Scientist: The surface this nanobody covers, on an Asgard group glutaredoxin, combines a short strand with neighbouring loops and helices.

The target is MHEDIVNFLEENGKASGHTIKVYALSTCGFCKRALQFLRDNTITFKFVYVDLLHPEIKDKVKNDLVKKYRERLAFPFIVLDEDKENQRVIVGFLQDEFEEILKKV

The starting binder is QVQLQESGGGLVQPGGSLRLSCAASGSVSDIYGSGWYRQPPGKQREWVATIYSGGRTNYADSVKGRFAISRDNAKNTVYLQMNDLKPEDTAVYYCNARLSDDVSWGQGTQVTVSS

Here is the predicted structure of the unmutated complex.
């Protein structure tokens, strides 16, 4: 979702066998911790700073996330294996939960 | 600020069931997710389950199919229904609540599964 209107930044690392998409805010502490965890573990992921998008794109992205996933929008908003049977959503960052879910992903 | 109070722990035989409760007070409208964690004797705290405000849930593999997390918004209470309990489920169980860049934790409730 959104690859046609958003230039996701890709960080290449080890192939985890899964896709990881992070919607973040550039000023968010939990977002910084989540991205740093992925980098420290050399995990391939892509991300976008939603707060740095053009206002019309930002609003569309926010509305589309809420519509598709039906969760209160909070950051980081993390989608694992988007549109696959094993898709997972993680909202916010607590390292223990994130580590355990990524072992399965 | 959010305050959390766990209850419902106790002693149970293997194969039995318990229902834990996590009652929230304070700025409860700011909570976007809640979870259960446990600390077995002599081990690190480990994640058990999460429920988000929209109802989506995630479970650790070790409890999937046996435990169910749920929420009653009218009571601002999150539950953990624990079925088919095993000695390995013995731990202090903690709930938490996620706010923007902060996490509130309860004080814990002991669950002991003993034959």
């Amino acid at each position: 979702m959104h690859e046609d209107i958003v230039n996701f930044l890709e960080e290449n690392g080890k192939a985890s066998g899964h896709t990881i998409k992070v919607y973040a805010l550039s000023t968010c502490g939990f977002c910084k911790r989540a991205l740093q965890f992925l980098r420290d573990n050399t995990i391939t992921f892509k991300f976008v700073y939603v707060d740095l998008l053009h206002p019309e794109i930002k609003d569309k992205v926010k509305n589309d996330l809420v519509k598709k996933y039906r969760e209160r929008l909070a950051f980081p908003f993390i989608v694992l294996d988007e549109d696959k049977e094993n898709q997972r959503v993680i909202v916010g960052f607590l390292q223990d939960e994130f580590e355990e879910i990524l072992k399965k992903v | 600020q959010v305050q959390l109070q766990e209850s419902g722990g106790g002693l149970v035989q293997p194969g039995g069931s318990l229902r834990l409760s996590c009652a929230a007070s304070g700025s409860v409208s700011d909570i976007y997710g809640s979870g259960w964690y446990r600390q077995p004797p002599g081990k690190q705290r480990e994640w058990v389950a999460t429920i988000y405000s929209g109802g989506r849930t995630n479970y650790a593999d070790s409890v999937k199919g046996r435990f169910a997390i749920s929420r009653d918004n009218a009571k601002n209470t999150v539950y953990l229904q624990m079925n088919d309990l095993k000695p390995e489920d013995t731990a202090v169980y903690y709930c938490n609540a996620r706010l923007s860049d902060d996490v509130s934790w309860g004080q814990g409730t002991q669950v002991t599964v003993s034959s």

What lies between them?

Colleague: Numbering each chain sequentially, without an antibody scheme, the binder's CDR2 lies along target V89 to V91 and E71. CDR1 meets target R72, CDR3 reaches F30, L94 and E97, and the framework covers the helix bearing D96 to I101. All structures and outcomes here are computed, not measured.

Scientist: What does Y52F do in the binder's CDR2?

Colleague: It is predicted to improve binding, and this mutant becomes the current lead. Y52 hydrogen bonds to target E97 and the V91 backbone. F52 gives up those bonds and the E71 contact but stays against I90 and V91, while binder S53 gains a backbone bond to E71. A plain aromatic ring may suit this hydrophobic patch better.

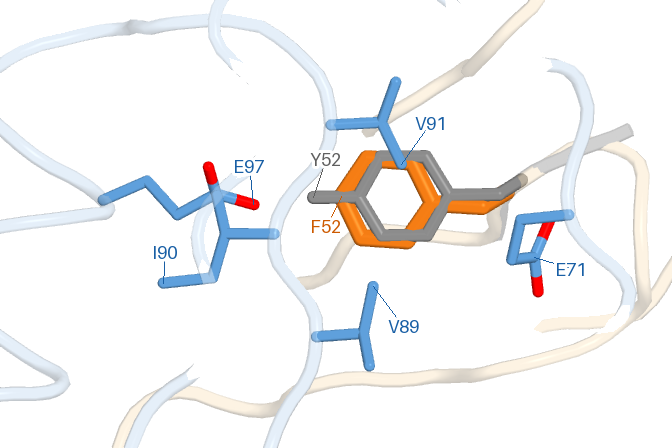
Y52F near target E71, I90, V91 and E97, with the old side chain gray, the new one orange and target residues blue. The close-ups each come from a single predicted structure, whose polar contacts are dashed; the text goes by what most predictions agree on, which may be fewer bonds.

Scientist: And D30W/G54V, in CDR1 and CDR2?

Colleague: This pair is predicted to impair binding severely, and the complex cannot be modelled reliably. In the current lead, D30 only grazes target R72, while G54's backbone bonds to E71. Valine may strain a turn that needs glycine, though the bulky tryptophan could also be responsible.

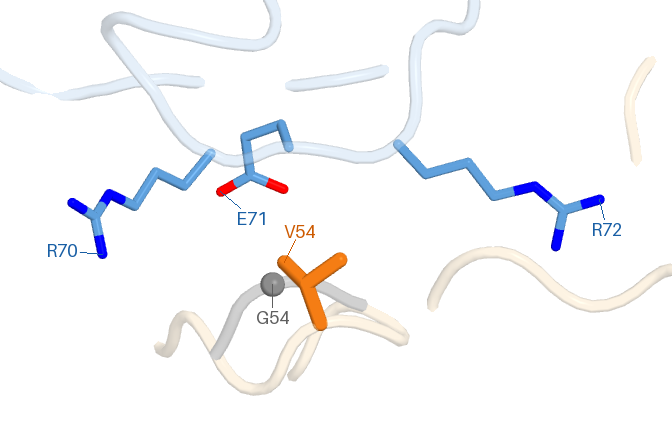
G54V beside target R70, E71 and R72.

Scientist: What about D30N/I31E in CDR1?

Colleague: Predicted binding is essentially unchanged. N30 gains a hydrogen bond to target R72, but E31, like the isoleucine, hardly reaches it. Neither substitution is kept.

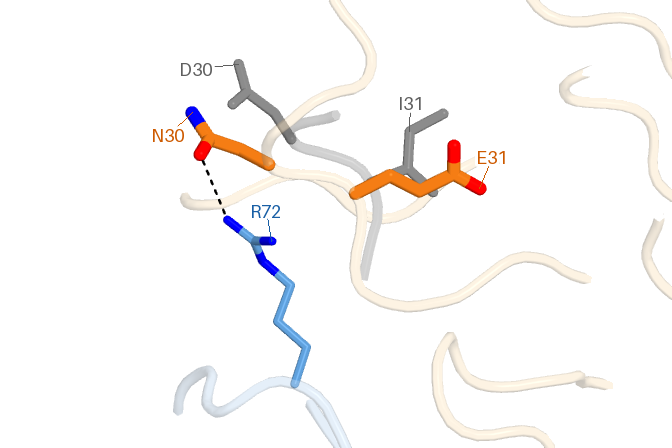
D30N/I31E beside target R72.

Scientist: And S34T, also in CDR1?

Colleague: It makes no appreciable difference to predicted binding and is dropped. Neither side chain stays in contact with the target. Elsewhere, binder R45 gains a salt bridge to target D96, while binder Y37 and T50 lose some packing.

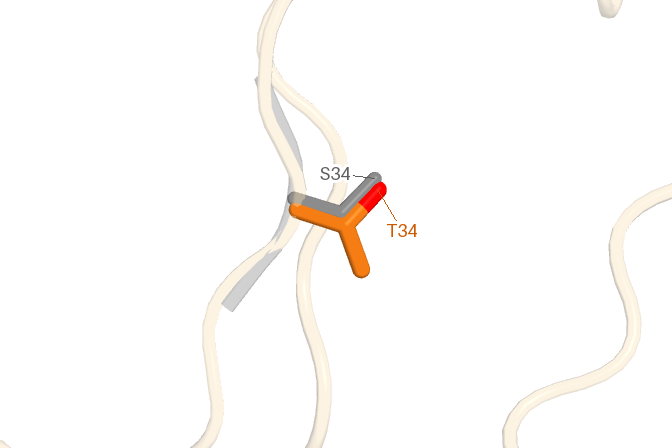
S34T, with no target residue close enough to draw.

Scientist: How does R98I/S100T fare in CDR3?

Colleague: It is predicted to impair binding sharply, leaving no trustworthy model of the complex. R98 forms a salt bridge with target E97, bonds to the V91 backbone and lies against L94, whereas S100 just brushes F30. Isoleucine cannot make those polar bonds, so I suspect R98I more.

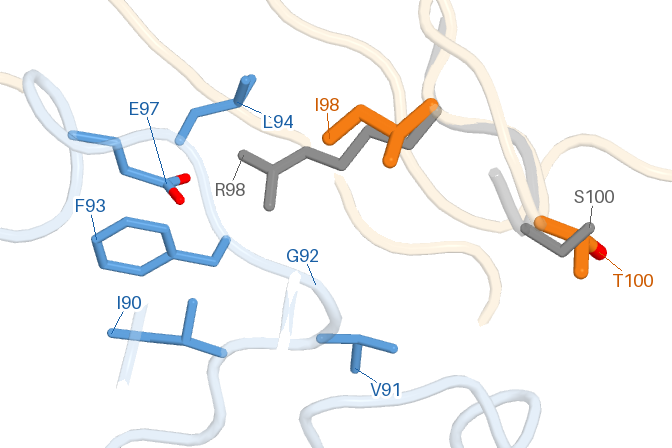
R98I/S100T laid onto the earlier design's pose, near target V91, L94 and E97.

Scientist: What happens with T50N/G54R in CDR2?

Colleague: The models predict that it greatly impairs binding. N50 keeps the hydrogen bond to target E97 but loses threonine's packing there. R54 retains the backbone bond to E71 and leans against R70 and E71, while binder Y32, Y37 and W47 shed contacts. Replacing glycine may shift the whole fit, but the two substitutions cannot be separated.

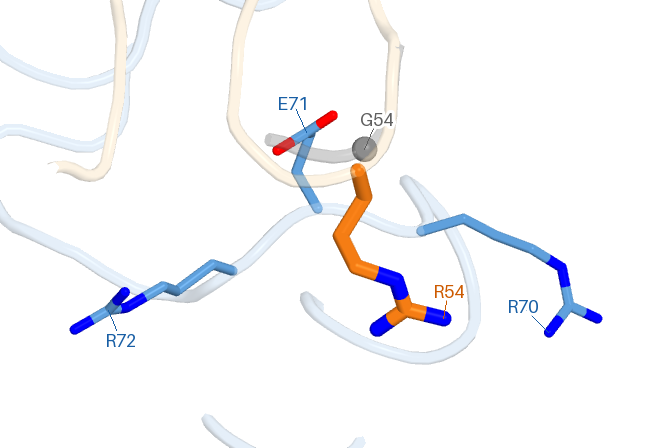
G54R beside target R70, E71 and R72.

Scientist: And L99I/S100A in CDR3?

Colleague: Together they are predicted to improve binding, and both join the current lead. L99 and S100 only skim target F30; A100 still does, and I99 has no lasting contact. The gains are elsewhere: binder I31's backbone bonds to target R72, and binder D101 bonds to the G29 backbone. The loop may settle differently, though neither substitution can be credited alone.

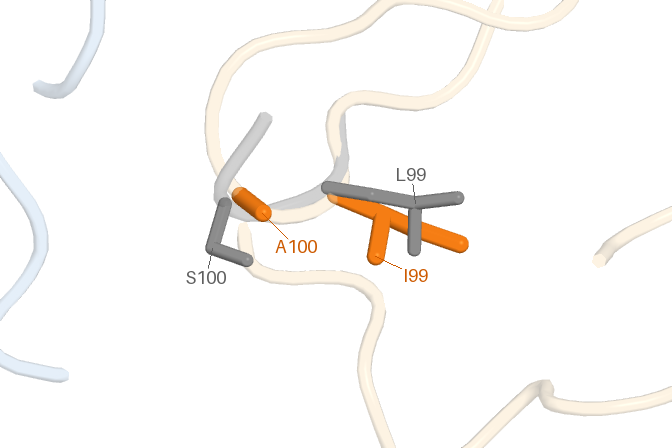
L99I/S100A, with no target residue close enough to draw.

Scientist: What of S53A/R56S in CDR2?

Colleague: It is predicted to impair binding heavily, and the binder's placement becomes uncertain. S53 bonds to target E71 through its backbone, which alanine could also do. R56 stretches across Y69, E71 and V89 and bonds to the Y69 backbone. Serine lacks that reach, making it the likelier cause.

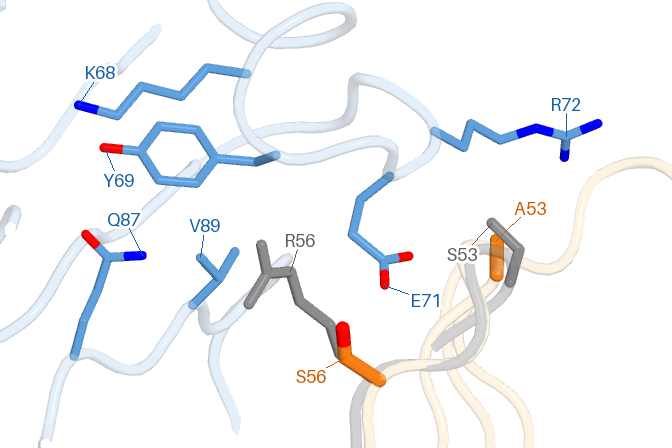
S53A/R56S laid onto the earlier design's pose, near target Y69, E71, R72 and V89.

Scientist: And S29R/G55A, in CDR1 and CDR2?

Colleague: Predicted binding stays about level, so the current lead stands. R29 keeps serine's backbone bond to target R72. A55 loses glycine's bond to E71, and binder I31 loses its bond to R72, apparently at little net cost.

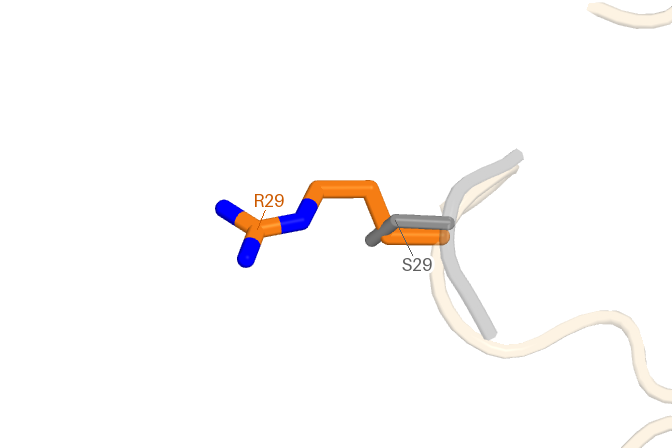
S29R, with no target residue close enough to draw.

Scientist: What if the pair is S29R/A100L?

Colleague: That leaves predicted binding much the same, and it is not carried forward. Position 29 still meets target R72 through its backbone, and the larger leucine gets no more hold on F30 than alanine.

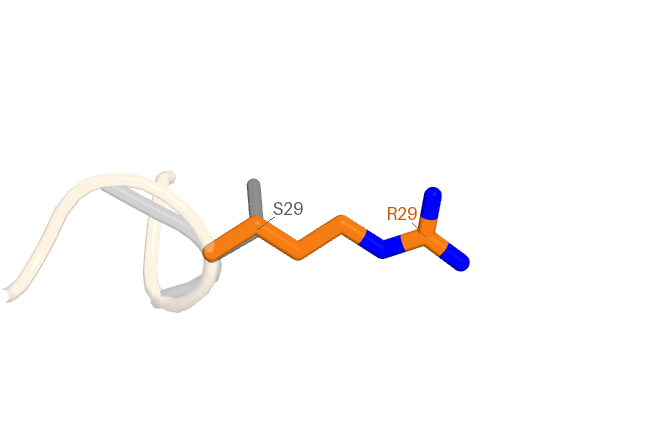
S29R in this mutant, with no target residue near enough to show.

Scientist: How about R56A/V103H, in CDR2 and CDR3?

Colleague: This mutant is predicted to impair binding greatly. A56 keeps the backbone bond to target E71 but loses arginine's other contacts. H103 retains valine's contact with L94 and adds F30 and a bond to the F93 backbone. As with R56S, shortening the arginine looks costly, although histidine may contribute.

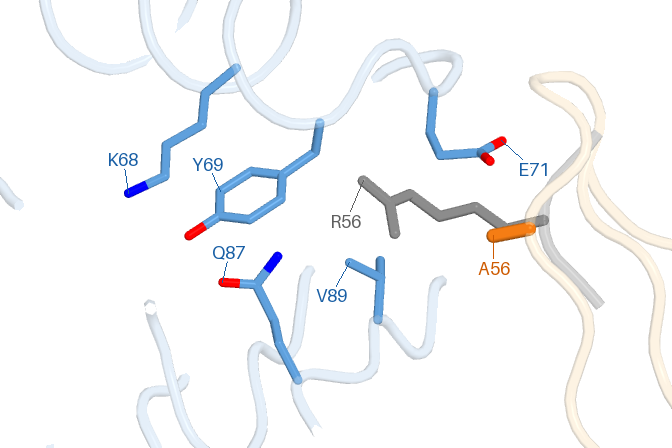
R56A near target Y69, E71 and V89.

Scientist: And D101I/V103M in CDR3?

Colleague: Here the prediction is strongly impaired binding. D101 sits against target G29 and hydrogen bonds with G29 and R33, whereas I101 only grazes F30. M103 covers both F30 and L94. Aspartate often suits the exposed backbone NH groups at a helix's start, as here, so its loss may outweigh the extra packing.

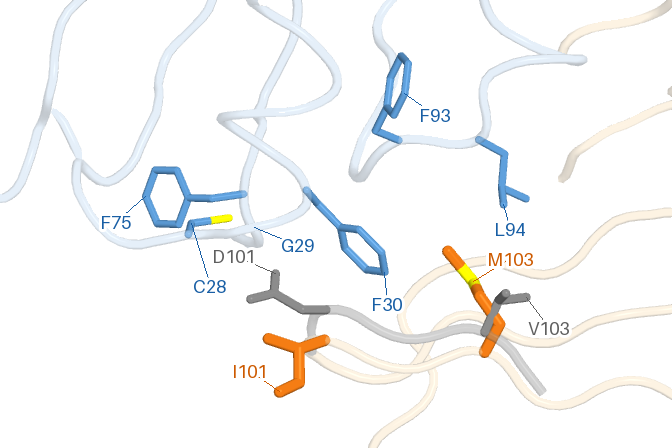
D101I/V103M near target C28, G29, F30 and L94.

Scientist: What does R98E/V103F do in that loop?

Colleague: It is predicted to impair binding drastically, with no dependable arrangement of the two chains. Glutamate would put a negative charge where R98 pairs with target E97, and phenylalanine might crowd L94, which V103 touches.

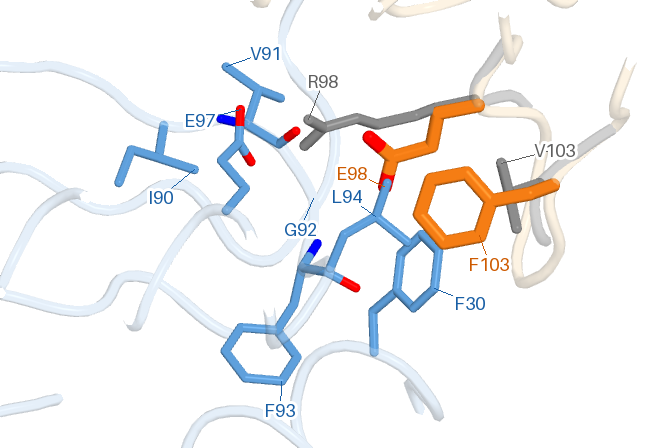
R98E/V103F laid onto the earlier design's pose, near target F30, V91, L94 and E97.

Scientist: And S53A/R98Y, in CDR2 and CDR3?

Colleague: The pair is expected to impair binding by a wide margin. Y98 still rests on target L94 but loses the E97 salt bridge and the V91 bond. A53 trades its E71 bond for contact with R72. Hydrophobic, acidic and aromatic replacements all point to a need for arginine at 98, though each comes with another substitution.

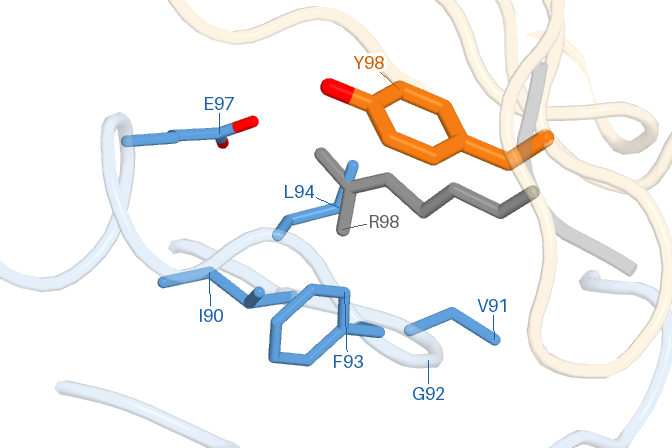
R98Y near target V91, L94 and E97.

Scientist: What about S29I in CDR1?

Colleague: Its predicted effect on binding is negligible, and it is not kept. The backbone bond to target R72 survives, as it does with arginine. Binder D30 gains a salt bridge to R72 while I31 loses its bond there.

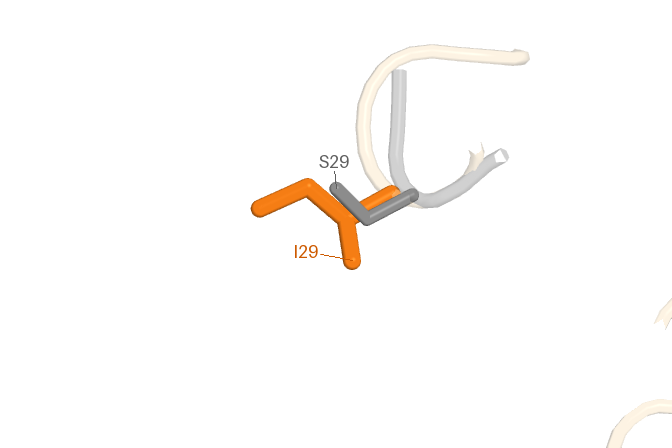
S29I, with no target residue close enough to draw.

Scientist: And S53A/N58M in CDR2?

Colleague: This combination is predicted to improve binding and becomes the current lead. A53 preserves the backbone bond to target E71. N58 touches I101, while M58 spans I90, E97 and I101, although binder Y37 and T50 lose some packing. A flexible, nonpolar side chain plausibly fills the space between strand and helix, but neither substitution appears alone.

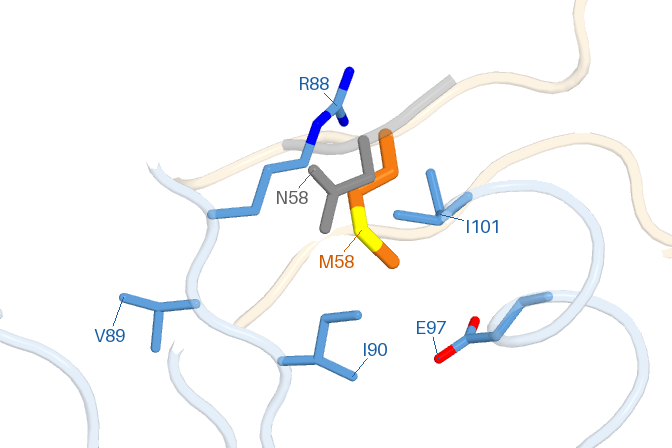
N58M near target V89, I90, E97 and I101.

Scientist: Which design comes out best overall?

Colleague: That one, Y52F/S53A/N58M/L99I/S100A. It has a confidently modelled interface and is predicted to bind far better than the starting nanobody.

Its sequence is QVQLQESGGGLVQPGGSLRLSCAASGSVSDIYGSGWYRQPPGKQREWVATIFAGGRTMYADSVKGRFAISRDNAKNTVYLQMNDLKPEDTAVYYCNARIADDVSWGQGTQVTVSS

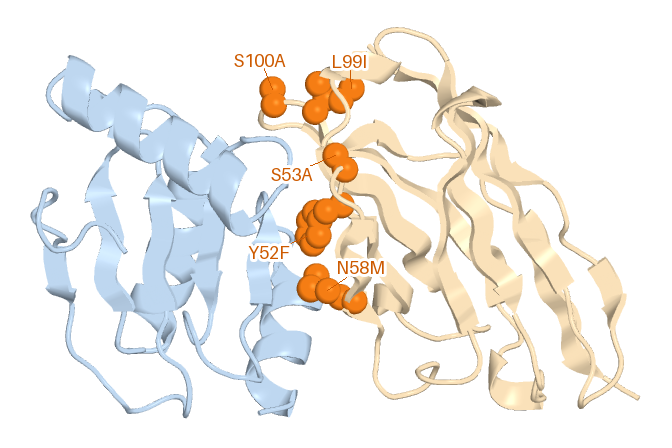
The final complex, with the target pale blue, the binder pale orange and side chains that differ from the start as orange spheres.

Scientist: So what does this target want from a binder?

Colleague: The predictions favor nonpolar side chains over target I90, V91 and I101, supplied by binder F52 and M58 and flanked by the aromatic Y32 and W47. Around them, they favor long, positive R56 and R98 at target E71 and E97, D101 at the G29 and F30 backbone, and a CDR2 backbone that bonds to E71. Binder positions 29, 30, 31, 34 and 100 tolerate some variation.

They argue against replacing R56, R98, D101 or G54, and give no support for enlarging V103, though all that evidence comes from paired substitutions. Extra contacts at the rim do not appear to make up for losing a charged anchor.